# Nanobody edits against integration host factor

The target is integration host factor from Collinsella.

Target sequence: MSDSANKLPALTDEQRRANLEKATAVRKERKALLDLVRQGSVTFEQASADPKYWRIPVVRLLIAVPGVGKTKATQLMAQAGIAPNRRVKGLGRRQRDYIIAHLPGFKD

Starting nanobody, numbered sequentially along the chain: QVQLQESGGGLVQAGGSLRLSCAASGTILSDYVVGWYRQAPGKERELVASIKPDGFAGYADSVKGRFTISRDNAKNTVYLQMNSLKPEDTAVYYCAVDDPDDDNDDDDYLYWGQGTQVTVSS

A model of the two together, with the target as the first chain:
Amino acid sequence: MSDSANKLPALTDEQRRANLEKATAVRKERKALLDLVRQGSVTFEQASADPKYWRIPVVRLLIAVPGVGKTKATQLMAQAGIAPNRRVKGLGRRQRDYIIAHLPGFKD
Amino acid sequence: QVQLQESGGGLVQAGGSLRLSCAASGTILSDYVVGWYRQAPGKERELVASIKPDGFAGYADSVKGRFTISRDNAKNTVYLQMNSLKPEDTAVYYCAVDDPDDDNDDDDYLYWGQGTQVTVSS
């Protein structure tokens, strides 16, 4: 109820179409961005701080991390209180810190 | 009705500085992710910098250390301070607003401004 006063209005079809055209390059880049995580070239900590990753679903980013499959990703999200469809842009500092602290290879 | 107004663009010599502003009406920017994007003629639009409601900011590698995103809640405005400008920074700069809590199936909730031209001469 309180959120409805400041909620962005629904986009028109024309605005959605224009948005899609403007954002197309960013979306195509997302596949390459996840490959960097899969290869171990970019960590979850680095990716979640990089706004190129912010529109990617958290579950997809987690599954890309070496040593993290779907079961572990889902478990981590539930433990951190993260909705299943949450995108990195909506990840709070405490939720992000929780994931970083519980990923394989985290210590030190 | 949400409106975004970019300002602060112009012509500047290489090594110079500019500060872009994105002022909003019809919404409170501090509740949203606000990002700056740029597009040079014939090139794809690219993300430059973005800031979450809690103040967590992120930057493209090409601008790290040179650009700073910030906001002034009293003025409902987000800024991009651009220092050590290069000819490669020449582009139209757009601000965009995104709902950090939207987990709907819809995939395009960005509200875009009209853009402001930045030209960096050598």

Every structure and effect described here comes from a computer model of the interface, not from measurement.

## CDR2 and CDR3

Binder Phe56, in CDR2, rests against target Ala49, Trp54 and Arg96. Would you expect F56Y to loosen the binder's hold?

Prediction: Yes, it loosens greatly. The model cannot place this candidate reliably, which suggests that the site has little tolerance for even an added hydroxyl. The starting design remains the template, the best design so far, on which each candidate is built.

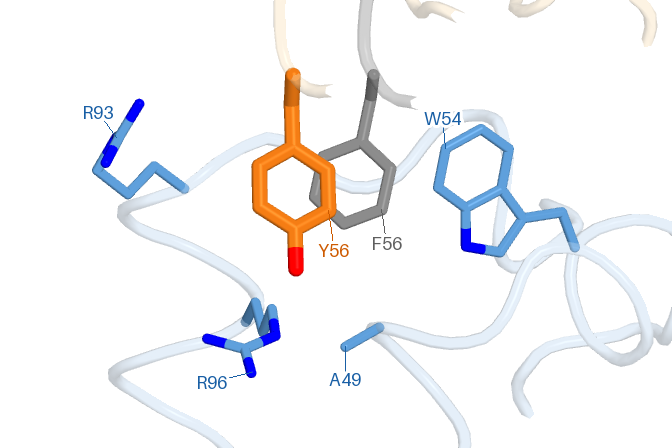
F56Y beside target Ala49, Trp54, Arg93 and Arg96, with the old side chain gray, the new one orange and target residues blue. Dashes in these pictures mark polar contacts in a single prediction; the text goes by what most predictions agree on, which may be fewer bonds.

What is the expected effect of F56L, which puts an aliphatic side chain where the binder's ring meets those same target residues?

Prediction: Much weaker binding, with no dependable docking. Hydrophobicity alone seems insufficient, and the flat ring may matter. The template keeps Phe56.

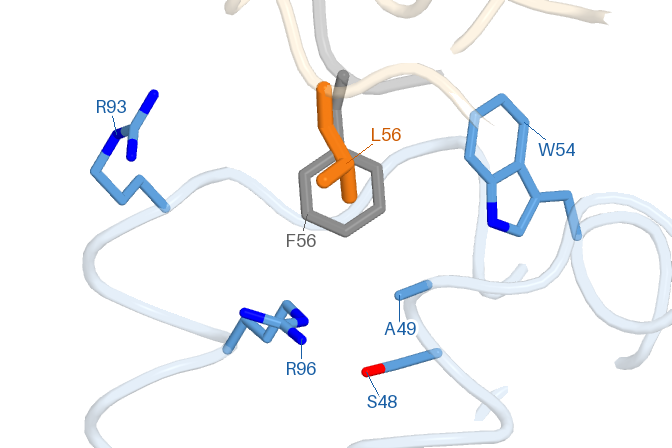
F56L near target Ala49, Trp54, Arg93 and Arg96.

Binder Pro100, in CDR3, only grazes target Lys89 and Gly90. Gain, loss or no change from P100D?

Prediction: A large loss, so Pro100 stays. The binding geometry becomes uncertain. Such light contact does not explain the result, though proline's rigidity may help shape the loop.

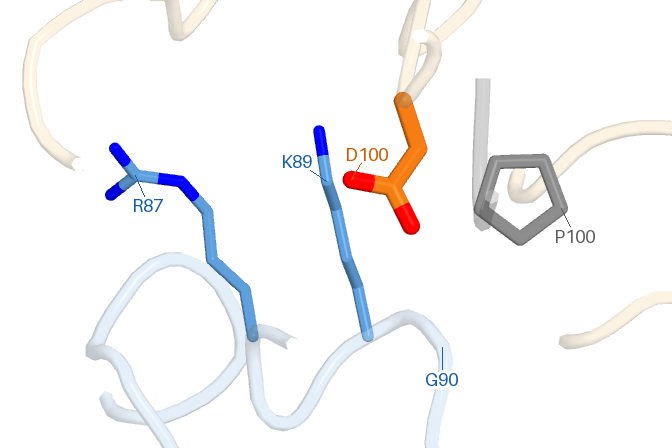
P100D laid onto the earlier design's pose, near target Arg87, Lys89 and Gly90.

Binder Asp108, in CDR3, forms a salt bridge with target Arg27. How does the D108P candidate bind compared with the template?

Prediction: More tightly, and it becomes the template. Pro108 lies against target Arg55 and makes a backbone hydrogen bond to it, while binder Asp107 loses its own. Binder Asp103 gains a salt bridge with target Arg86. Proline may settle the loop against this basic surface.

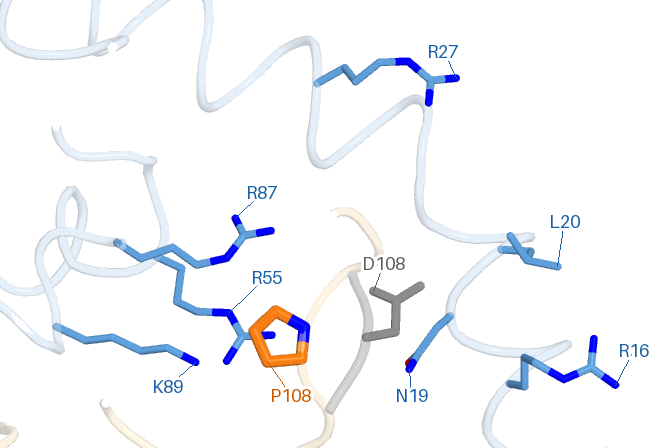
D108P with target residues including Arg27, Arg55, Arg87 and Lys89.

## CDR1 and the middle of CDR3

Consider D31I, in CDR1, where binder Asp31 hydrogen-bonds to target Asn6. Does it raise, lower or preserve binding?

Prediction: It raises binding and is carried forward. Ile31 scarcely reaches target Asn6, so the contacts offer no clear explanation.

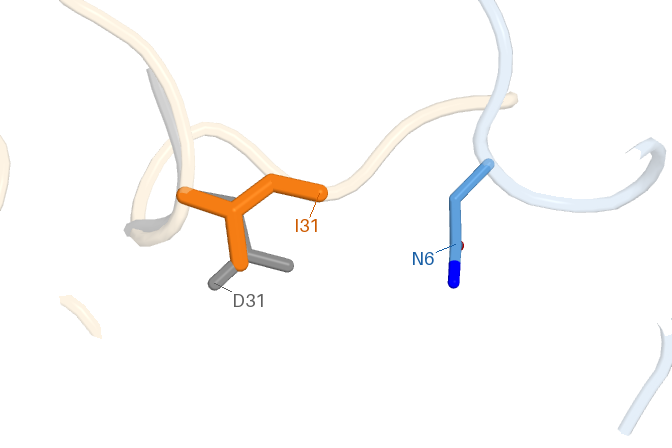
D31I beside target Asn6.

Binder Ile28, in CDR1, leans on target Asn6. In CDR3, Asp101 brushes target Arg86, and Asp102 brushes target Arg87 and Lys89. Would you expect I28T/D101Y/D102N to loosen the hold?

Prediction: No, it tightens, and all three edits enter the template. Thr28 has no lasting contact, Tyr101 lies against target Arg86 and Gly90, and Asn102 makes a backbone hydrogen bond to target Lys89. The added CDR3 contacts may help, but no single edit can be credited.

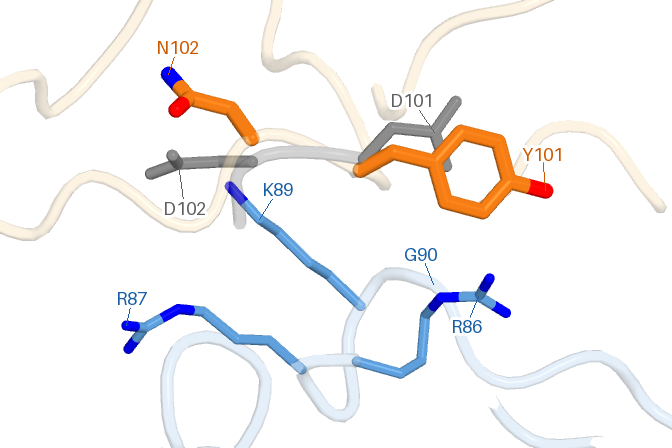
D101Y and D102N near target Arg86, Arg87, Lys89 and Gly90.

## Around the target's Arg87–Leu91 loop

Binder Lys52, in CDR2, contacts target Trp54 and Lys89 and hydrogen-bonds to the backbone of target Val88 and Leu91. What effect is expected from K52W?

Prediction: Greatly diminished binding, so Lys52 stays. No reliable complex emerges. Tryptophan probably cannot reproduce the bonds that lysine's amino group donates to backbone carbonyls.

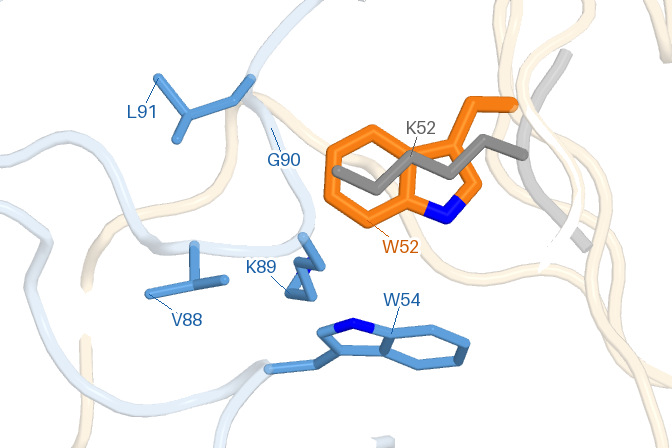
K52W among target Trp54, Val88, Lys89 and Leu91.

Binder Asp105, in CDR3, forms salt bridges with target Arg30 and Arg87. Gain, loss or no change from D105E?

Prediction: A gain, and the template takes it. Glu105 makes a backbone hydrogen bond to target Arg87 in place of the bridges. That arginine also gains backbone hydrogen bonds from binder Asn102 and Asn104, and contact with binder Asp107. With charge unchanged, the benefit plausibly comes from a better fit of the loop.

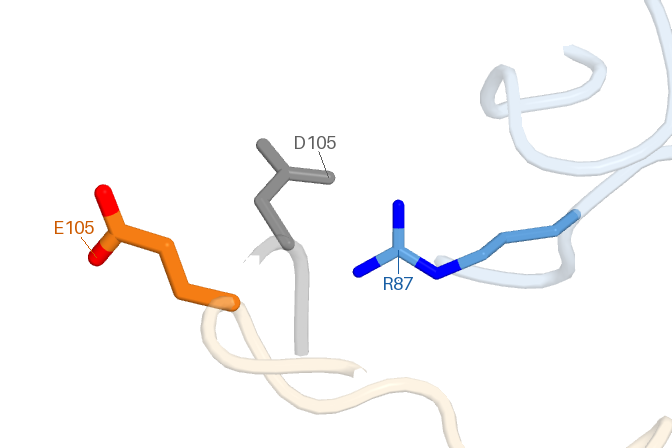
D105E beside target Arg87, with the old binder laid onto the new pose.

K52N puts a shorter, neutral amide where binder Lys52 reaches the backbone of target Val88 and Leu91. How does this candidate compare with the template?

Prediction: It binds far more weakly and is set aside. Its placement is uncertain. Polarity alone apparently cannot replace lysine's reach and charge.

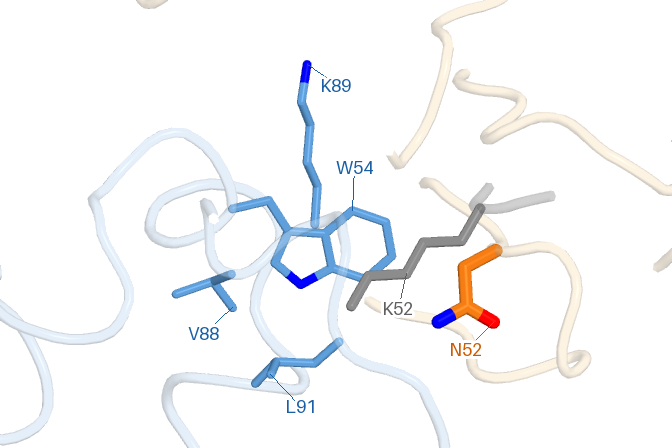
K52N near target Trp54, Val88, Lys89 and Leu91.

## The target's Trp54 patch and surface arginines

Consider F56S, which removes the binder ring now touching target Ala49, Trp54, Arg93 and Arg96. Does it raise, lower or preserve binding?

Prediction: It lowers binding sharply, and the template stands. Ser56 only skims target Trp54, and the binder shifts. Contacts appear with target Pro9, Leu11 and Arg55, but binder Pro100, Asn102 and Asp107 lose backbone hydrogen bonds. The ring seems to anchor the wider interface.

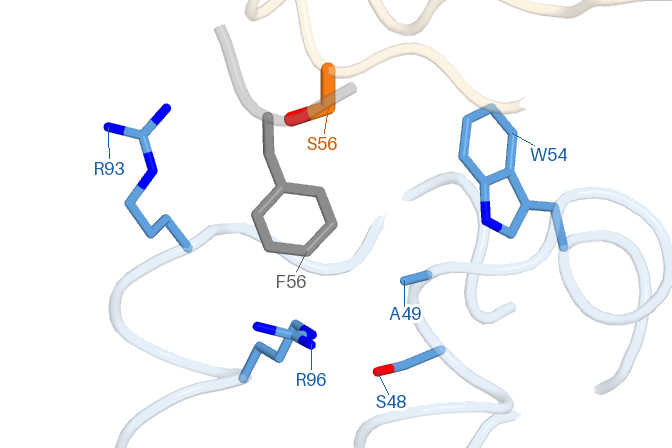
F56S near target Ala49, Trp54, Arg93 and Arg96.

Binder Asp103, in CDR3, sits against target Asn85 and Arg86, forming a salt bridge with the latter. Would you expect D103Y to loosen the hold?

Prediction: Yes, it loosens, so Asp103 stays. Tyr103 touches target Asn85, Arg86 and Arg87, and binder Ser50 meets target Pro51. However, the salt bridge disappears, along with backbone hydrogen bonds from binder Asn104 and Asp107. The new packing probably cannot repay those polar losses.

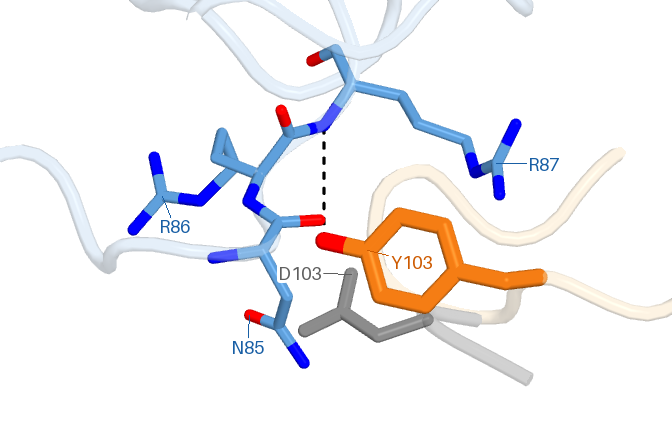
D103Y near target Asn85, Arg86 and Arg87, with the old binder laid onto the new pose.

Binder Ile31 now has no stable contact, Asn102 makes a backbone hydrogen bond to target Arg87, and Pro108 grazes target Arg55. What is the expected effect of I31D/N102D/P108D, which restores three starting aspartates?

Prediction: Diminished binding, and the template is unchanged. Asp31 and Asp102 find no steady partner. Asp108 forms salt bridges with target Arg30, Arg55 and Arg87, but binder Asp107 loses its bridge to target Lys89, and binder Tyr109 leaves target Arg55. Extra negative charge seems not to guarantee a better fit, although the edits' separate effects are unresolved.

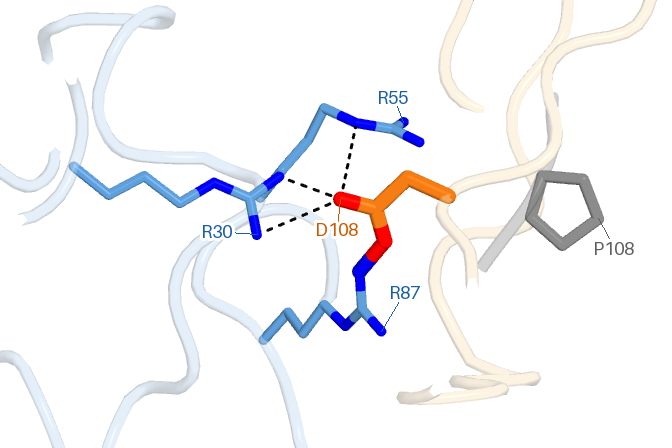
P108D among target Arg30, Arg55 and Arg87.

F56R introduces a positive charge where binder Phe56 meets target Ala49, Trp54, Arg93 and Arg96. Gain, loss or no change?

Prediction: A loss, so Phe56 stays. Arg56 touches target Arg93 and hydrogen-bonds to the backbone of target Leu91, which may explain why it costs less than tyrosine, leucine or serine. It still gives up the aromatic packing and probably meets repulsion from target Arg93 and Arg96.

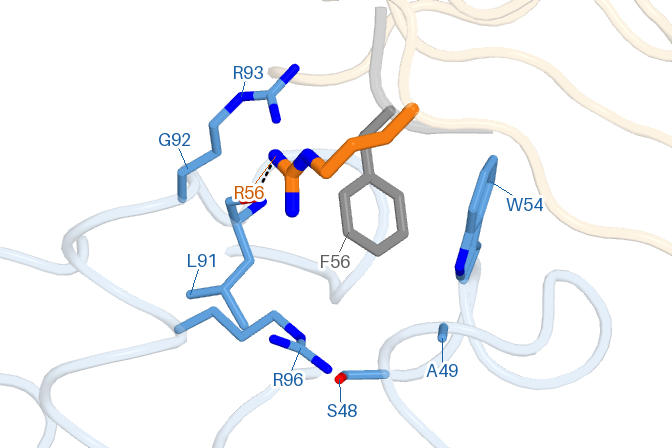
F56R near target Trp54, Leu91, Arg93 and Arg96.

## Around target Arg55, Lys89 and Gly90

Binder Lys52 bonds to the backbone of target Val88 and Leu91. In CDR3, Asp99 makes a backbone hydrogen bond to target Lys89, and Asp107 forms salt bridges with target Arg55, Arg87 and Lys89. How does K52D/D99P/D107L bind compared with the template?

Prediction: Far more weakly, with no trustworthy arrangement, and it is dropped. Charge reversal, a constrained backbone and removal of a well-paired acid could each contribute.

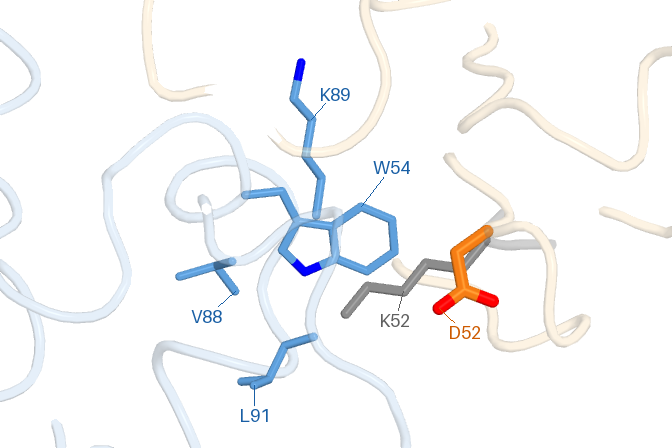
K52D laid onto the earlier design's pose, near target Trp54, Val88, Lys89 and Leu91.

Consider D98F, in CDR3, where binder Asp98 forms salt bridges with target Arg55 and Lys89. Does it raise, lower or preserve binding?

Prediction: It lowers binding greatly, so Asp98 stays. The model finds no convincing fit, probably because a bulky, uncharged ring cannot pair with these positive groups.

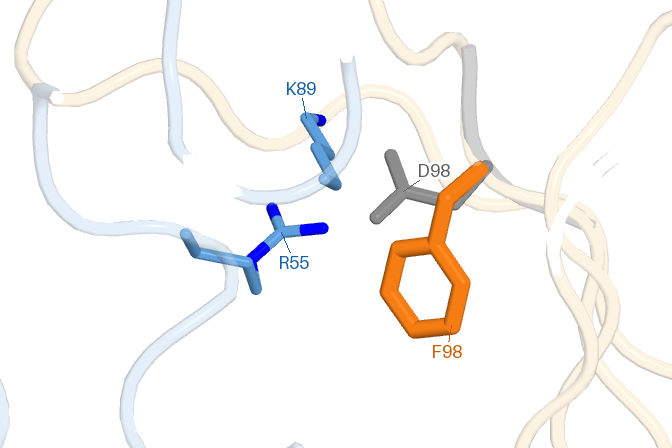
D98F laid onto the earlier design's pose, beside target Arg55 and Lys89.

K52S puts a small hydroxyl side chain where binder Lys52 runs past target Trp54 and Lys89 to the target's backbone. Would you expect it to loosen the hold?

Prediction: Yes, greatly, and the template keeps Lys52. The candidate has no well-defined position. Serine is probably too short to supply either the packing or the hydrogen bonds.

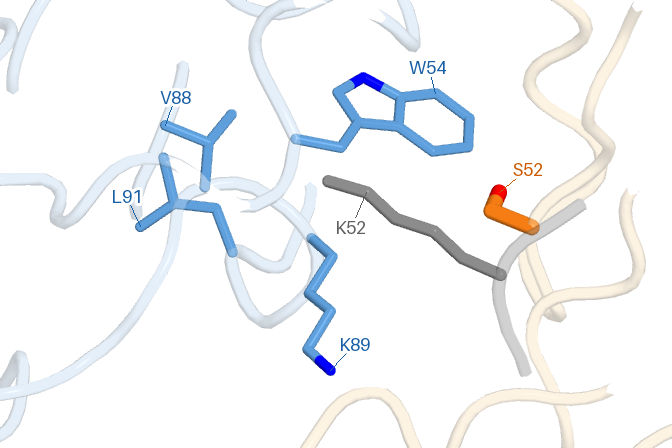
K52S near target Trp54, Val88, Lys89 and Leu91.

Binder Pro100 now shares a backbone-to-backbone hydrogen bond with target Gly90. What is the expected effect of P100T?

Prediction: Much weaker binding, so Pro100 stays. Thr100 only brushes target Lys89 and Gly90. Binder Val2 and Tyr32 gain contacts near the target's N-terminus, but binder Asp107 loses its salt bridges to target Arg55 and Arg87. As with P100D, this suggests that proline organizes CDR3.

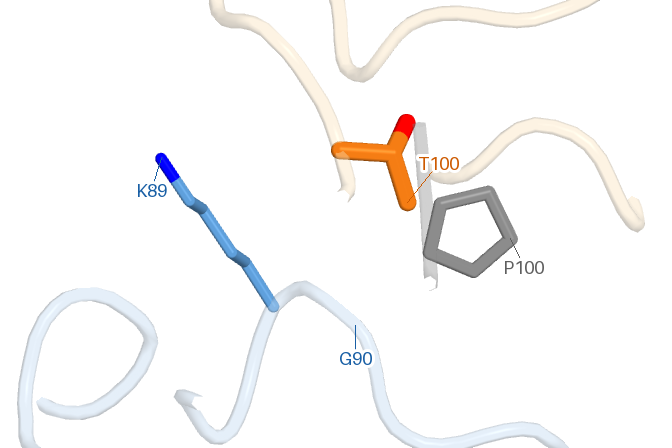
P100T beside target Lys89 and Gly90.

## The whole interface

The best design carries I28T/D31I/D101Y/D102N/D105E/D108P. Its interface is modelled with confidence, and it is predicted to bind far better than the starting nanobody.

Final sequence: QVQLQESGGGLVQAGGSLRLSCAASGTTLSIYVVGWYRQAPGKERELVASIKPDGFAGYADSVKGRFTISRDNAKNTVYLQMNSLKPEDTAVYYCAVDDPYNDNEDDPYLYWGQGTQVTVSS

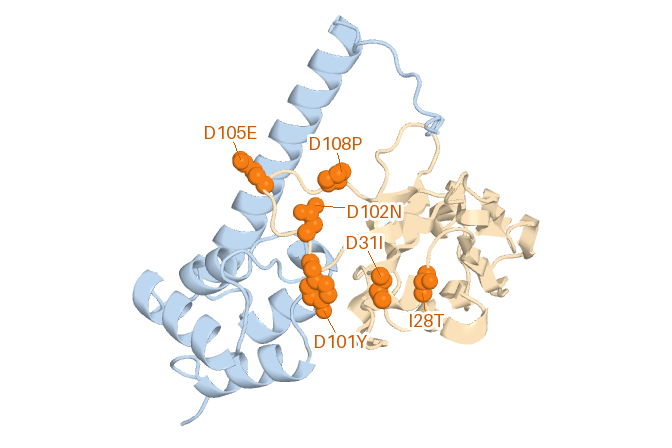
The final complex, with the target pale blue, the binder pale orange and side chains that differ from the start as orange spheres.

In CDR2, the predictions favor two anchors beside target Trp54: lysine at 52, reaching the backbone of target Val88 and Leu91, and phenylalanine at 56, offering a plain aromatic ring.

In CDR3, they favor well-placed acids: Asp98 for target Arg55 and Lys89, and Asp103 for target Arg86. Binder Asp107 also pairs with this basic surface, though it is never edited alone. Prolines at 100 and 108 and glutamate at 105 appear to support a loop whose backbone bonds to target Arg87, Lys89 and Gly90. Binder Tyr101 adds packing, but its benefit is not isolated.

The predictions argue against replacing either anchor, even conservatively, removing Pro100, exchanging paired acids for aromatic rings, or adding acids merely because the target is basic.